Designing a Nanobody Against the ATP Synthase Delta Subunit

An arginine on a helix near the start of the chain marked this site, with a tyrosine, an alanine and leucines nearby and more charged residues around them. The target was the delta subunit of ATP synthase from Clostridia, and the binder was a 123-residue nanobody. Every structure here was modeled, and every verdict on binding was a prediction drawn from those models rather than a measurement.

The target sequence: MSNRSLARRYAQALFLSSQEKDMLNEVEAELKMVVKTIEDSEQLAAIINRDVISPDEKKALLVKVFDGKISSQTMNFIKLVLDKRREKYLQEMLVEYTILANTARNMLEAEVRTAAELSPRQEEQLKKSLSDFTGKEVLLKIELDPSLLGGVVIRIGDKVYDGSARQQLQSLKKRLESVHFEGDRGEIAT

The starting nanobody: QVQLQESGGGLVQPGGSLRLSCAASGDVLRILDMGWYRQAPGHQRELVAVKLDDDVTVYTESVKGRFTISRDNARKMVYLQMNSLKPEDTAVYYCNAEVEIRIGGRPREDDYWGQGTQVTVSS

Computed backbone of the complex, before any changes:
Amino acid sequence: MSNRSLARRYAQALFLSSQEKDMLNEVEAELKMVVKTIEDSEQLAAIINRDVISPDEKKALLVKVFDGKISSQTMNFIKLVLDKRREKYLQEMLVEYTILANTARNMLEAEVRTAAELSPRQEEQLKKSLSDFTGKEVLLKIELDPSLLGGVVIRIGDKVYDGSARQQLQSLKKRLESVHFEGDRGEIAT
Amino acid sequence: QVQLQESGGGLVQPGGSLRLSCAASGDVLRILDMGWYRQAPGHQRELVAVKLDDDVTVYTESVKGRFTISRDNARKMVYLQMNSLKPEDTAVYYCNAEVEIRIGGRPREDDYWGQGTQVTVSS
Repeated sequence: MSNRSLARRYAQALFLSSQEKDMLNEVEAELKMVVKTIEDSEQLAAIINRDVISPDEKKALLVKVFDGKISSQTMNFIKLVLDKRREKYLQEMLVEYTILANTARNMLEAEVRTAAELSPRQEEQLKKSLSDFTGKEVLLKIELDPSLLGGVVIRIGDKVYDGSARQQLQSLKKRLESVHFEGDRGEIAT
Repeated sequence: QVQLQESGGGLVQPGGSLRLSCAASGDVLRILDMGWYRQAPGHQRELVAVKLDDDVTVYTESVKGRFTISRDNARKMVYLQMNSLKPEDTAVYYCNAEVEIRIGGRPREDDYWGQGTQVTVSS
């Protein structure tokens, strides 16, 4: 079973419902709090993850912990997840929800692995080039990897680009100037 | 093994209707959660609709009121009824579903994707 697809469907349902109610950011913050609270409490995590404990018992516990601290939108989502026995995927649902919320705020995270440190100006130029390519505000997550043989590896979603970021970004920028909208899955020059 | 196969795509005029079908074949007991997604050339795959069993049904804003997702567990089918079609709806449409299957006399749940069906709305 692909738990990424399952978590994505639940996150998509929450995202669309929350977007309709103009609660994207509130729900994101509340879901983060719920996930963190469960992870930080060994007792709560043990109870939530036990199959022998009924969904009704788990819901009653979560109402005690979170009532008055989260919206009915978030509480109803958590209750649905418990009724379906999907609580072990809550962290993945948060990850998928965050991706959707960032997209809606016109933001995109790019994971960048590089052989050498980028200067602040190189980072800014890379961010600008990726933003021009994607049409979105790009958040760089940079990691040094000395094993790389000159250049960078850029990951956006499930696509990976390997090579000289400067040359590939310039080539990508030229291709984008001939196209009026972002079209390709993960086509970002590295 | 279980497979999902979409059908019902084709060429239609603006304002027309299509009903997409997604058949679940194999030892499928029932369809639980489902979604329809679409991908236009040069675009990322985007969400169209999600149905979590009988509990939640949501649509992306651009199709709300025009499209209806449904399932028929007697026939092991997932559907997308598409009304008032627009050129912007032109894409390859994919179904995705969590299904309950029987393996060795024991039910279990698994997740599958179809291969897609083309919908073209001529301008």

Numbering ran sequentially along each chain, without an antibody scheme. That arginine, target R9, initially met E98, N96 and D111 of the nanobody's CDR3, while CDR2 lay against target Y10, A13, L16 and L80. Each trial altered the best design so far, the current lead, and was compared with it. All substitutions were in the nanobody.

Trial 1 was V58N, at a CDR2 valine resting against target A13 and L16. The result was a predicted gain, and this became the current lead. Asparagine kept both contacts, nanobody V50 reached A13, and nanobody D55 lost its salt bridge to target K84. The loop may have settled differently, though the contacts gave no clear explanation.

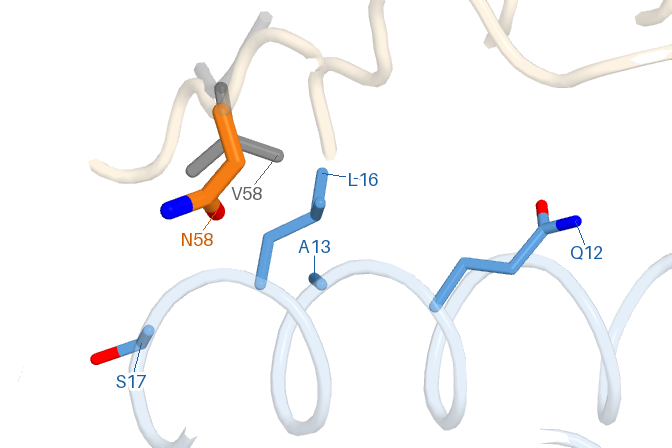
V58N beside target Q12, A13, L16 and S17, with the old side chain gray, the new one orange and target residues blue. Here and below, any dashes link polar atoms that lie close in one sampled model; only those that persist from model to model count as bonds in the text.

Trial 2 combined M34A/E98N. In CDR1, M34 only grazed target R9, while E98 touched target L6 and formed a salt bridge with R86. The pair was expected to help and was carried forward. A34 still grazed R9, N98 kept L6 and hydrogen-bonded to R86, and nanobody D33 gained a salt bridge to R86. Removing one acid may have freed that arginine for another, but neither substitution could be credited alone.

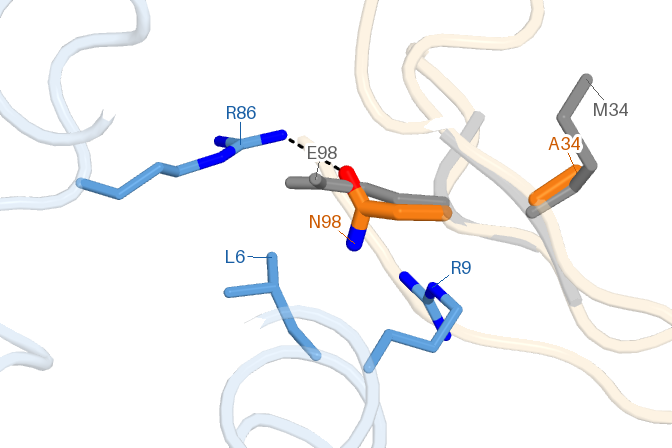
M34A/E98N with target L6, R9 and R86.

Trial 3 tested L52W/N96D. The CDR2 leucine nestled against target R9, Y10 and A13, and N96 hydrogen-bonded to R9. The predicted loss was large, and the model could not place the variant reliably. Tryptophan may have been too bulky, or another acid unwelcome among those already near R9.

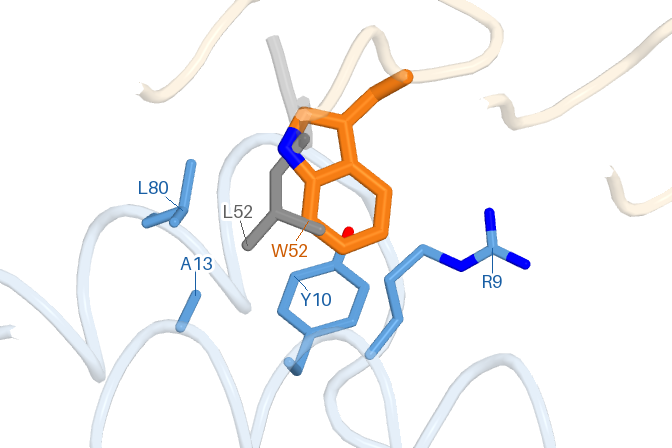
L52W with target R9, Y10, A13 and L80.

Trial 4 brought D33E/V56G. D33 in CDR1 formed salt bridges with target R9 and R86, and V56 in CDR2 touched target L80. Predicted binding was essentially unchanged, so the current lead stayed. The longer E33 kept R86 and traded the R9 bridge for contact with target L6 and Y10, including a hydrogen bond to the tyrosine. Glycine let go of L80, which nanobody D53 now touched while losing its bridge to target K84. Gains and losses plausibly canceled.

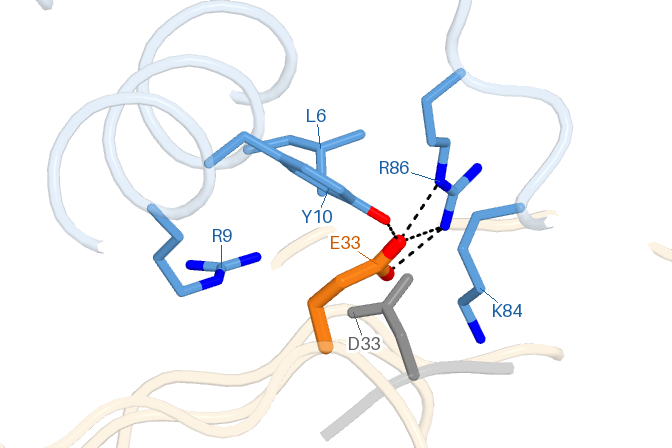
D33E with target L6, R9, Y10, K84 and R86.

Trial 5, L52Q/Y59G, replaced the leucine against target R9, Y10 and A13 and a CDR2 tyrosine that merely brushed target L16. This was a far poorer predicted binder, with no dependable bound arrangement. Glutamine may have suited the greasy contact badly, and glycine may have loosened the strand.

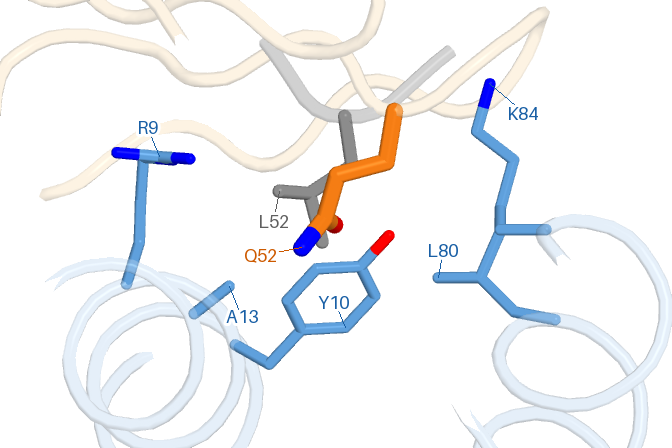
L52Q with target R9, Y10, A13, L80 and K84.

In trial 6, N58I/Y59F changed the asparagine on target A13 and L16 and its neighbor at the edge of L16. The pair was predicted to destabilize the complex. Both positions kept their contacts, but nanobody V50 lost target A13 and L52 lost R9. Isoleucine, branched like the original valine, may have shifted the neighboring side chains off the helix.

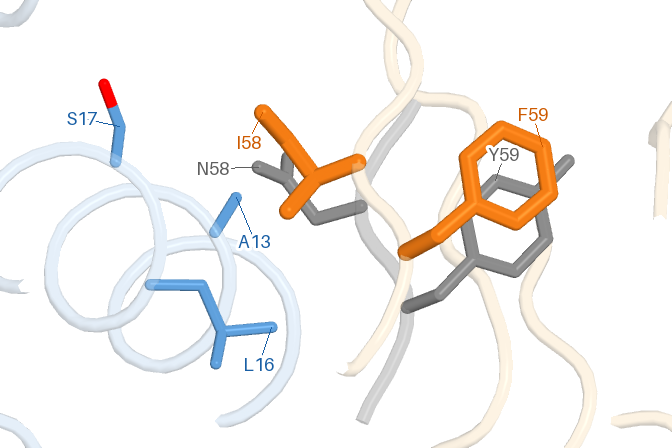
N58I/Y59F with target A13, L16 and S17.

Trial 7 enlarged two hydrophobic residues with L52F/V56L, the first lying against target R9, Y10 and A13 and the second against L80. A large predicted loss followed, and no trustworthy pose emerged. The extra volume may have crowded CDR2 against the target.

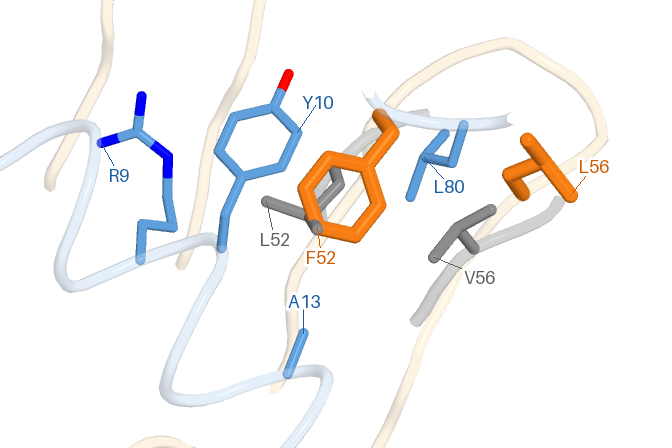
L52F/V56L with target R9, Y10, A13 and L80.

Trial 8 was N58W/N98W, replacing one asparagine on target A13 and L16 and another that touched L6 and hydrogen-bonded to R86. It was expected to hurt badly. The binding position became uncertain, perhaps because one or both sites lacked room for an indole ring.

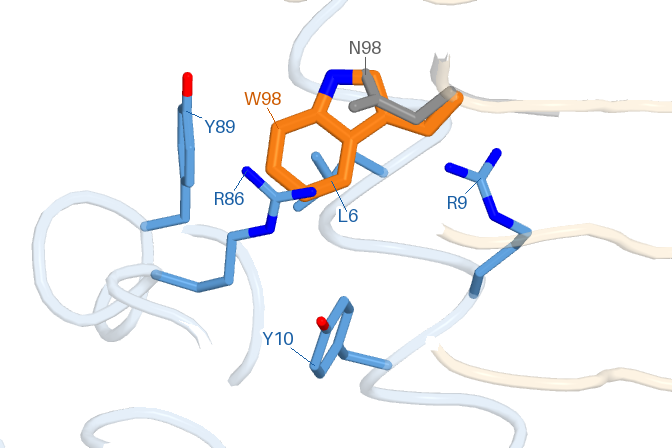
N98W laid onto the earlier design's pose, with target L6, R9, Y10, R86 and Y89.

Trial 9 made N96S/N98Y, at CDR3 residues hydrogen-bonded to target R9 and R86, respectively. The variant was predicted to destabilize the complex severely. Serine preserved the bond to R9. Tyrosine lay against target L6 and R86 without the hydrogen bond, and nanobody D33 lost its R86 bridge. Disrupted polar pairing around R86 seemed the likelier cause, although the substitutions were not separated.

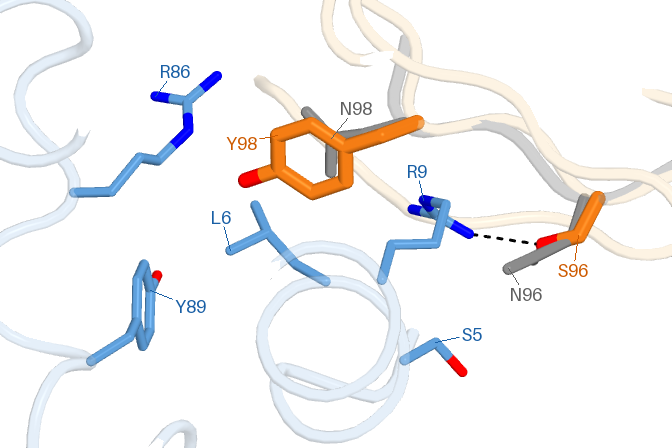
N96S/N98Y with target S5, L6, R9, R86 and Y89.

Trial 10 introduced D53L/Y59P in CDR2, where the aspartate paired with target K84 and the tyrosine skimmed L16. Predicted binding fell sharply, and the model found no convincing placement. Leucine could not form the salt bridge, and proline may have distorted the backbone.

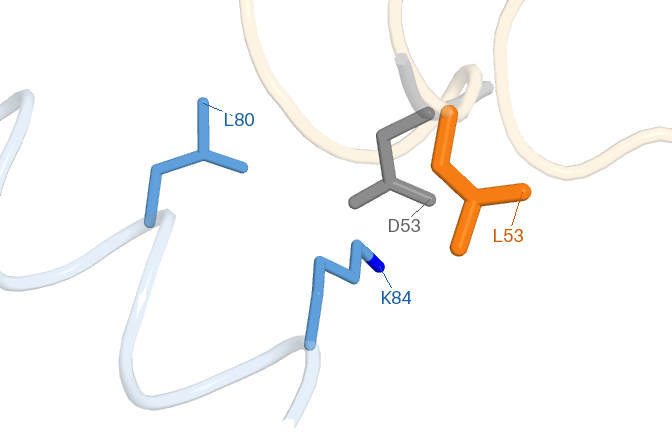
D53L with target L80 and K84.

Trial 11 paired D53K/E109D, at acids bridging to target K84 from CDR2 and to R86 from CDR3. It gave a poorer predicted binder. K53 touched target L80 in place of the bridge, while D109 held on to R86. Elsewhere, the backbone of nanobody L32 hydrogen-bonded to K84, D33 touched target Y10, and L52 lost R9. Setting one lysine near another was probably unfavorable.

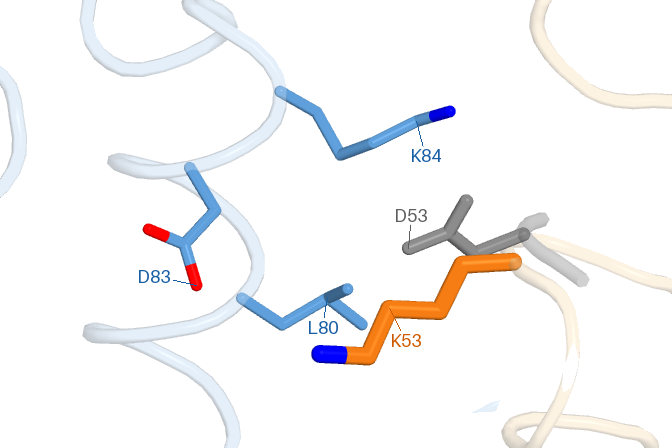
D53K with target L80, D83 and K84.

Trial 12 was N98E/D110Y. N98 touched target L6 and hydrogen-bonded to R86, whereas D110 in CDR3 had no lasting target contact in the current lead. The outcome was a large predicted loss, without a credible pose. Earlier designs had accommodated E98, which cast some suspicion on the tyrosine, but those designs also carried M34, so the cause stayed open.

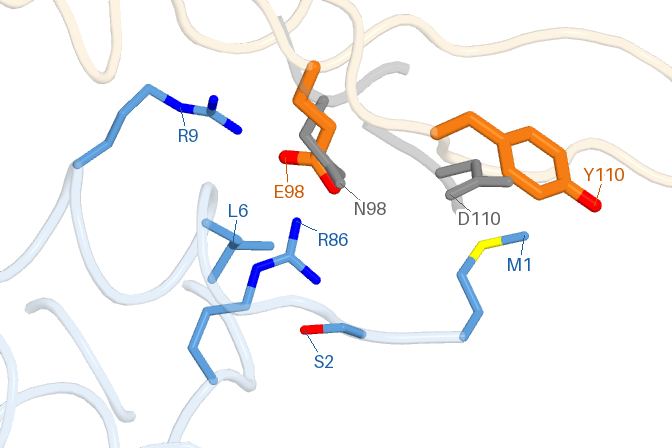
N98E/D110Y with target M1, S2, L6, R9 and R86.

Trial 13 tried D33F alone, at the aspartate bridging target R9 and R86. This substitution was expected to hurt greatly, and the nanobody could no longer be positioned with confidence. Since glutamate had been tolerated here in trial 4, the position probably needed an acid between the arginines and had little use for a bulky, uncharged ring.

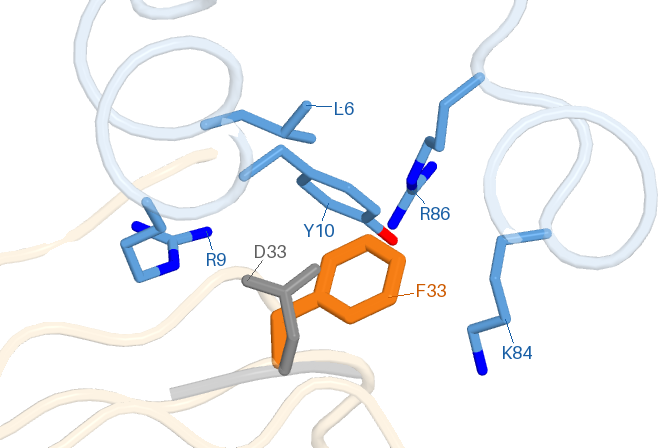
D33F laid onto the earlier design's pose, with target L6, R9, Y10, K84 and R86.

Trial 14 combined L52F/D111E. The leucine touched target R9, Y10 and A13, and D111 in CDR3 formed a salt bridge with R9. The variant was a much poorer predicted binder. F52 kept Y10 and A13 but exchanged R9 for target L80. E111 retained its bridge and touched target M1, and nanobody N98 gained a hydrogen bond to R9. However, nanobody Y37, L47 and V50 lost their packing against target Q12, L16 and A13, respectively. The larger ring may have pried that face away from the helix.

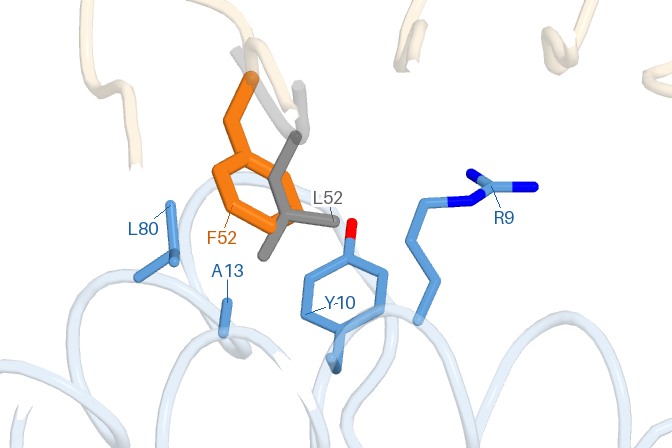
L52F with target R9, Y10, A13 and L80.

Trial 15 took E109D by itself, shortening an acid paired with target R86. The prediction scarcely moved, and the current lead was retained. The bridge survived, and the backbone bond from nanobody L32 to target K84 reappeared. Either acid apparently served here, which pointed to D53K as the source of the predicted loss in trial 11.

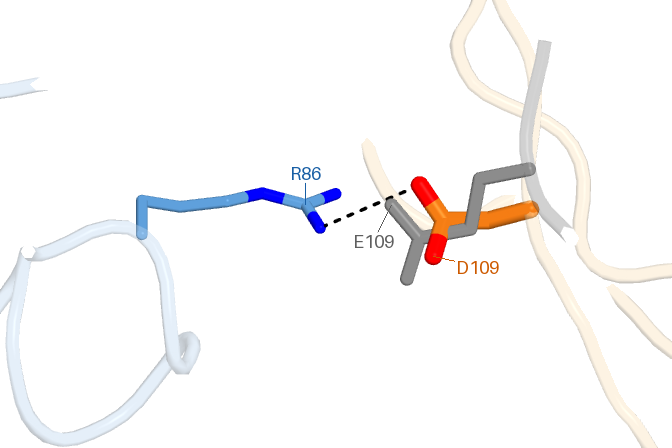
E109D with target R86.

Trial 16 was L52R/N58L, changing the leucine on target R9, Y10 and A13 and the asparagine on A13 and L16. It was predicted to destabilize the complex strongly and yielded no reliable pose. A long, positive side chain near R9 was a plausible problem, though L58 may have contributed.

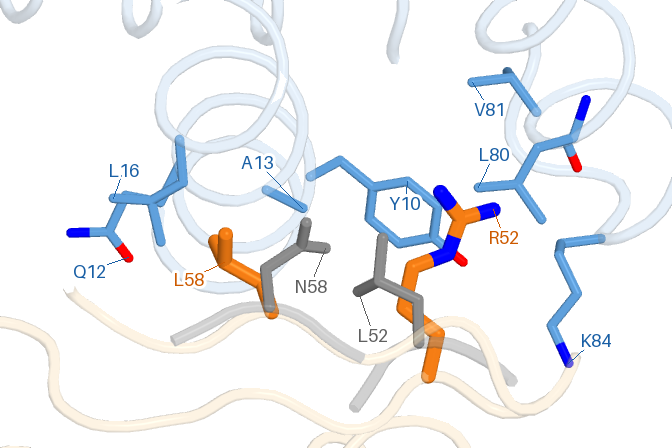
L52R/N58L laid onto the earlier design's pose, with target Y10, Q12, A13, L16, L80, V81 and K84.

Trial 17 made N58D, adding a charge with little change of shape at the residue against target A13 and L16. This was a predicted loss. Aspartate kept both contacts, so the likely cost was partly burying a charge against nonpolar side chains.

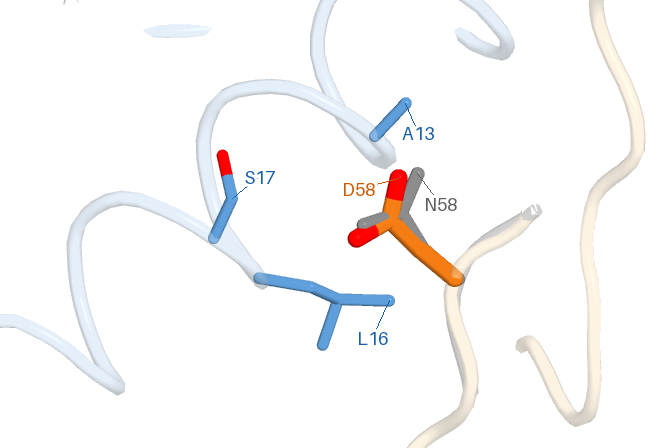
N58D with target A13, L16 and S17.

The best design overall came from trial 2 and carried M34A/V58N/E98N. It was a far better predicted binder than the start, although its modeled interface was only moderately confident.

Its sequence: QVQLQESGGGLVQPGGSLRLSCAASGDVLRILDAGWYRQAPGHQRELVAVKLDDDVTNYTESVKGRFTISRDNARKMVYLQMNSLKPEDTAVYYCNANVEIRIGGRPREDDYWGQGTQVTVSS

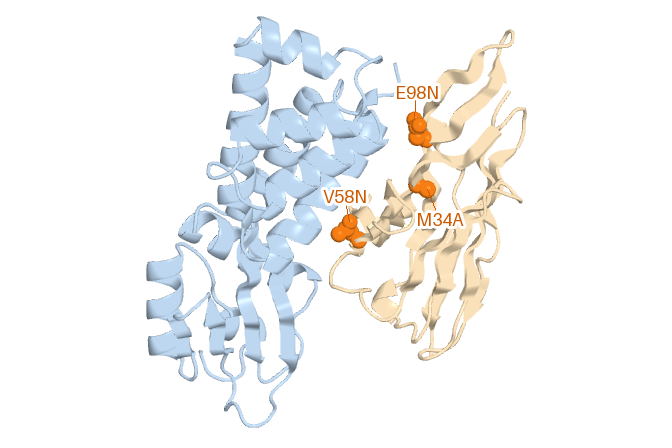
The final complex, with the target pale blue, the nanobody pale orange and the side chains that differ from the start as orange spheres.

For this target, the predictions favored acids and small polar groups around its positive charges. Nanobody D33 bridged target R9 and R86, supported by N96 and D111 at R9 and by N98 and either acid at position 109 for R86. An acid at nanobody position 53 suited target K84. Along the helix, they favored modest, uncharged side chains, with nanobody V50 and L52 against target R9 and A13, L52 also against Y10, and N58 against A13 and L16. The framework completed the interface, with Y37 and L47 on target Q12 and K64 paired with target E20.

The predictions argued most directly against phenylalanine at nanobody position 33 and aspartate at 58, and fairly clearly against lysine at 53. They also disfavored replacing L52, putting aromatic rings at 58 or 98, and placing glycine or proline at 59, though that evidence came only from paired substitutions.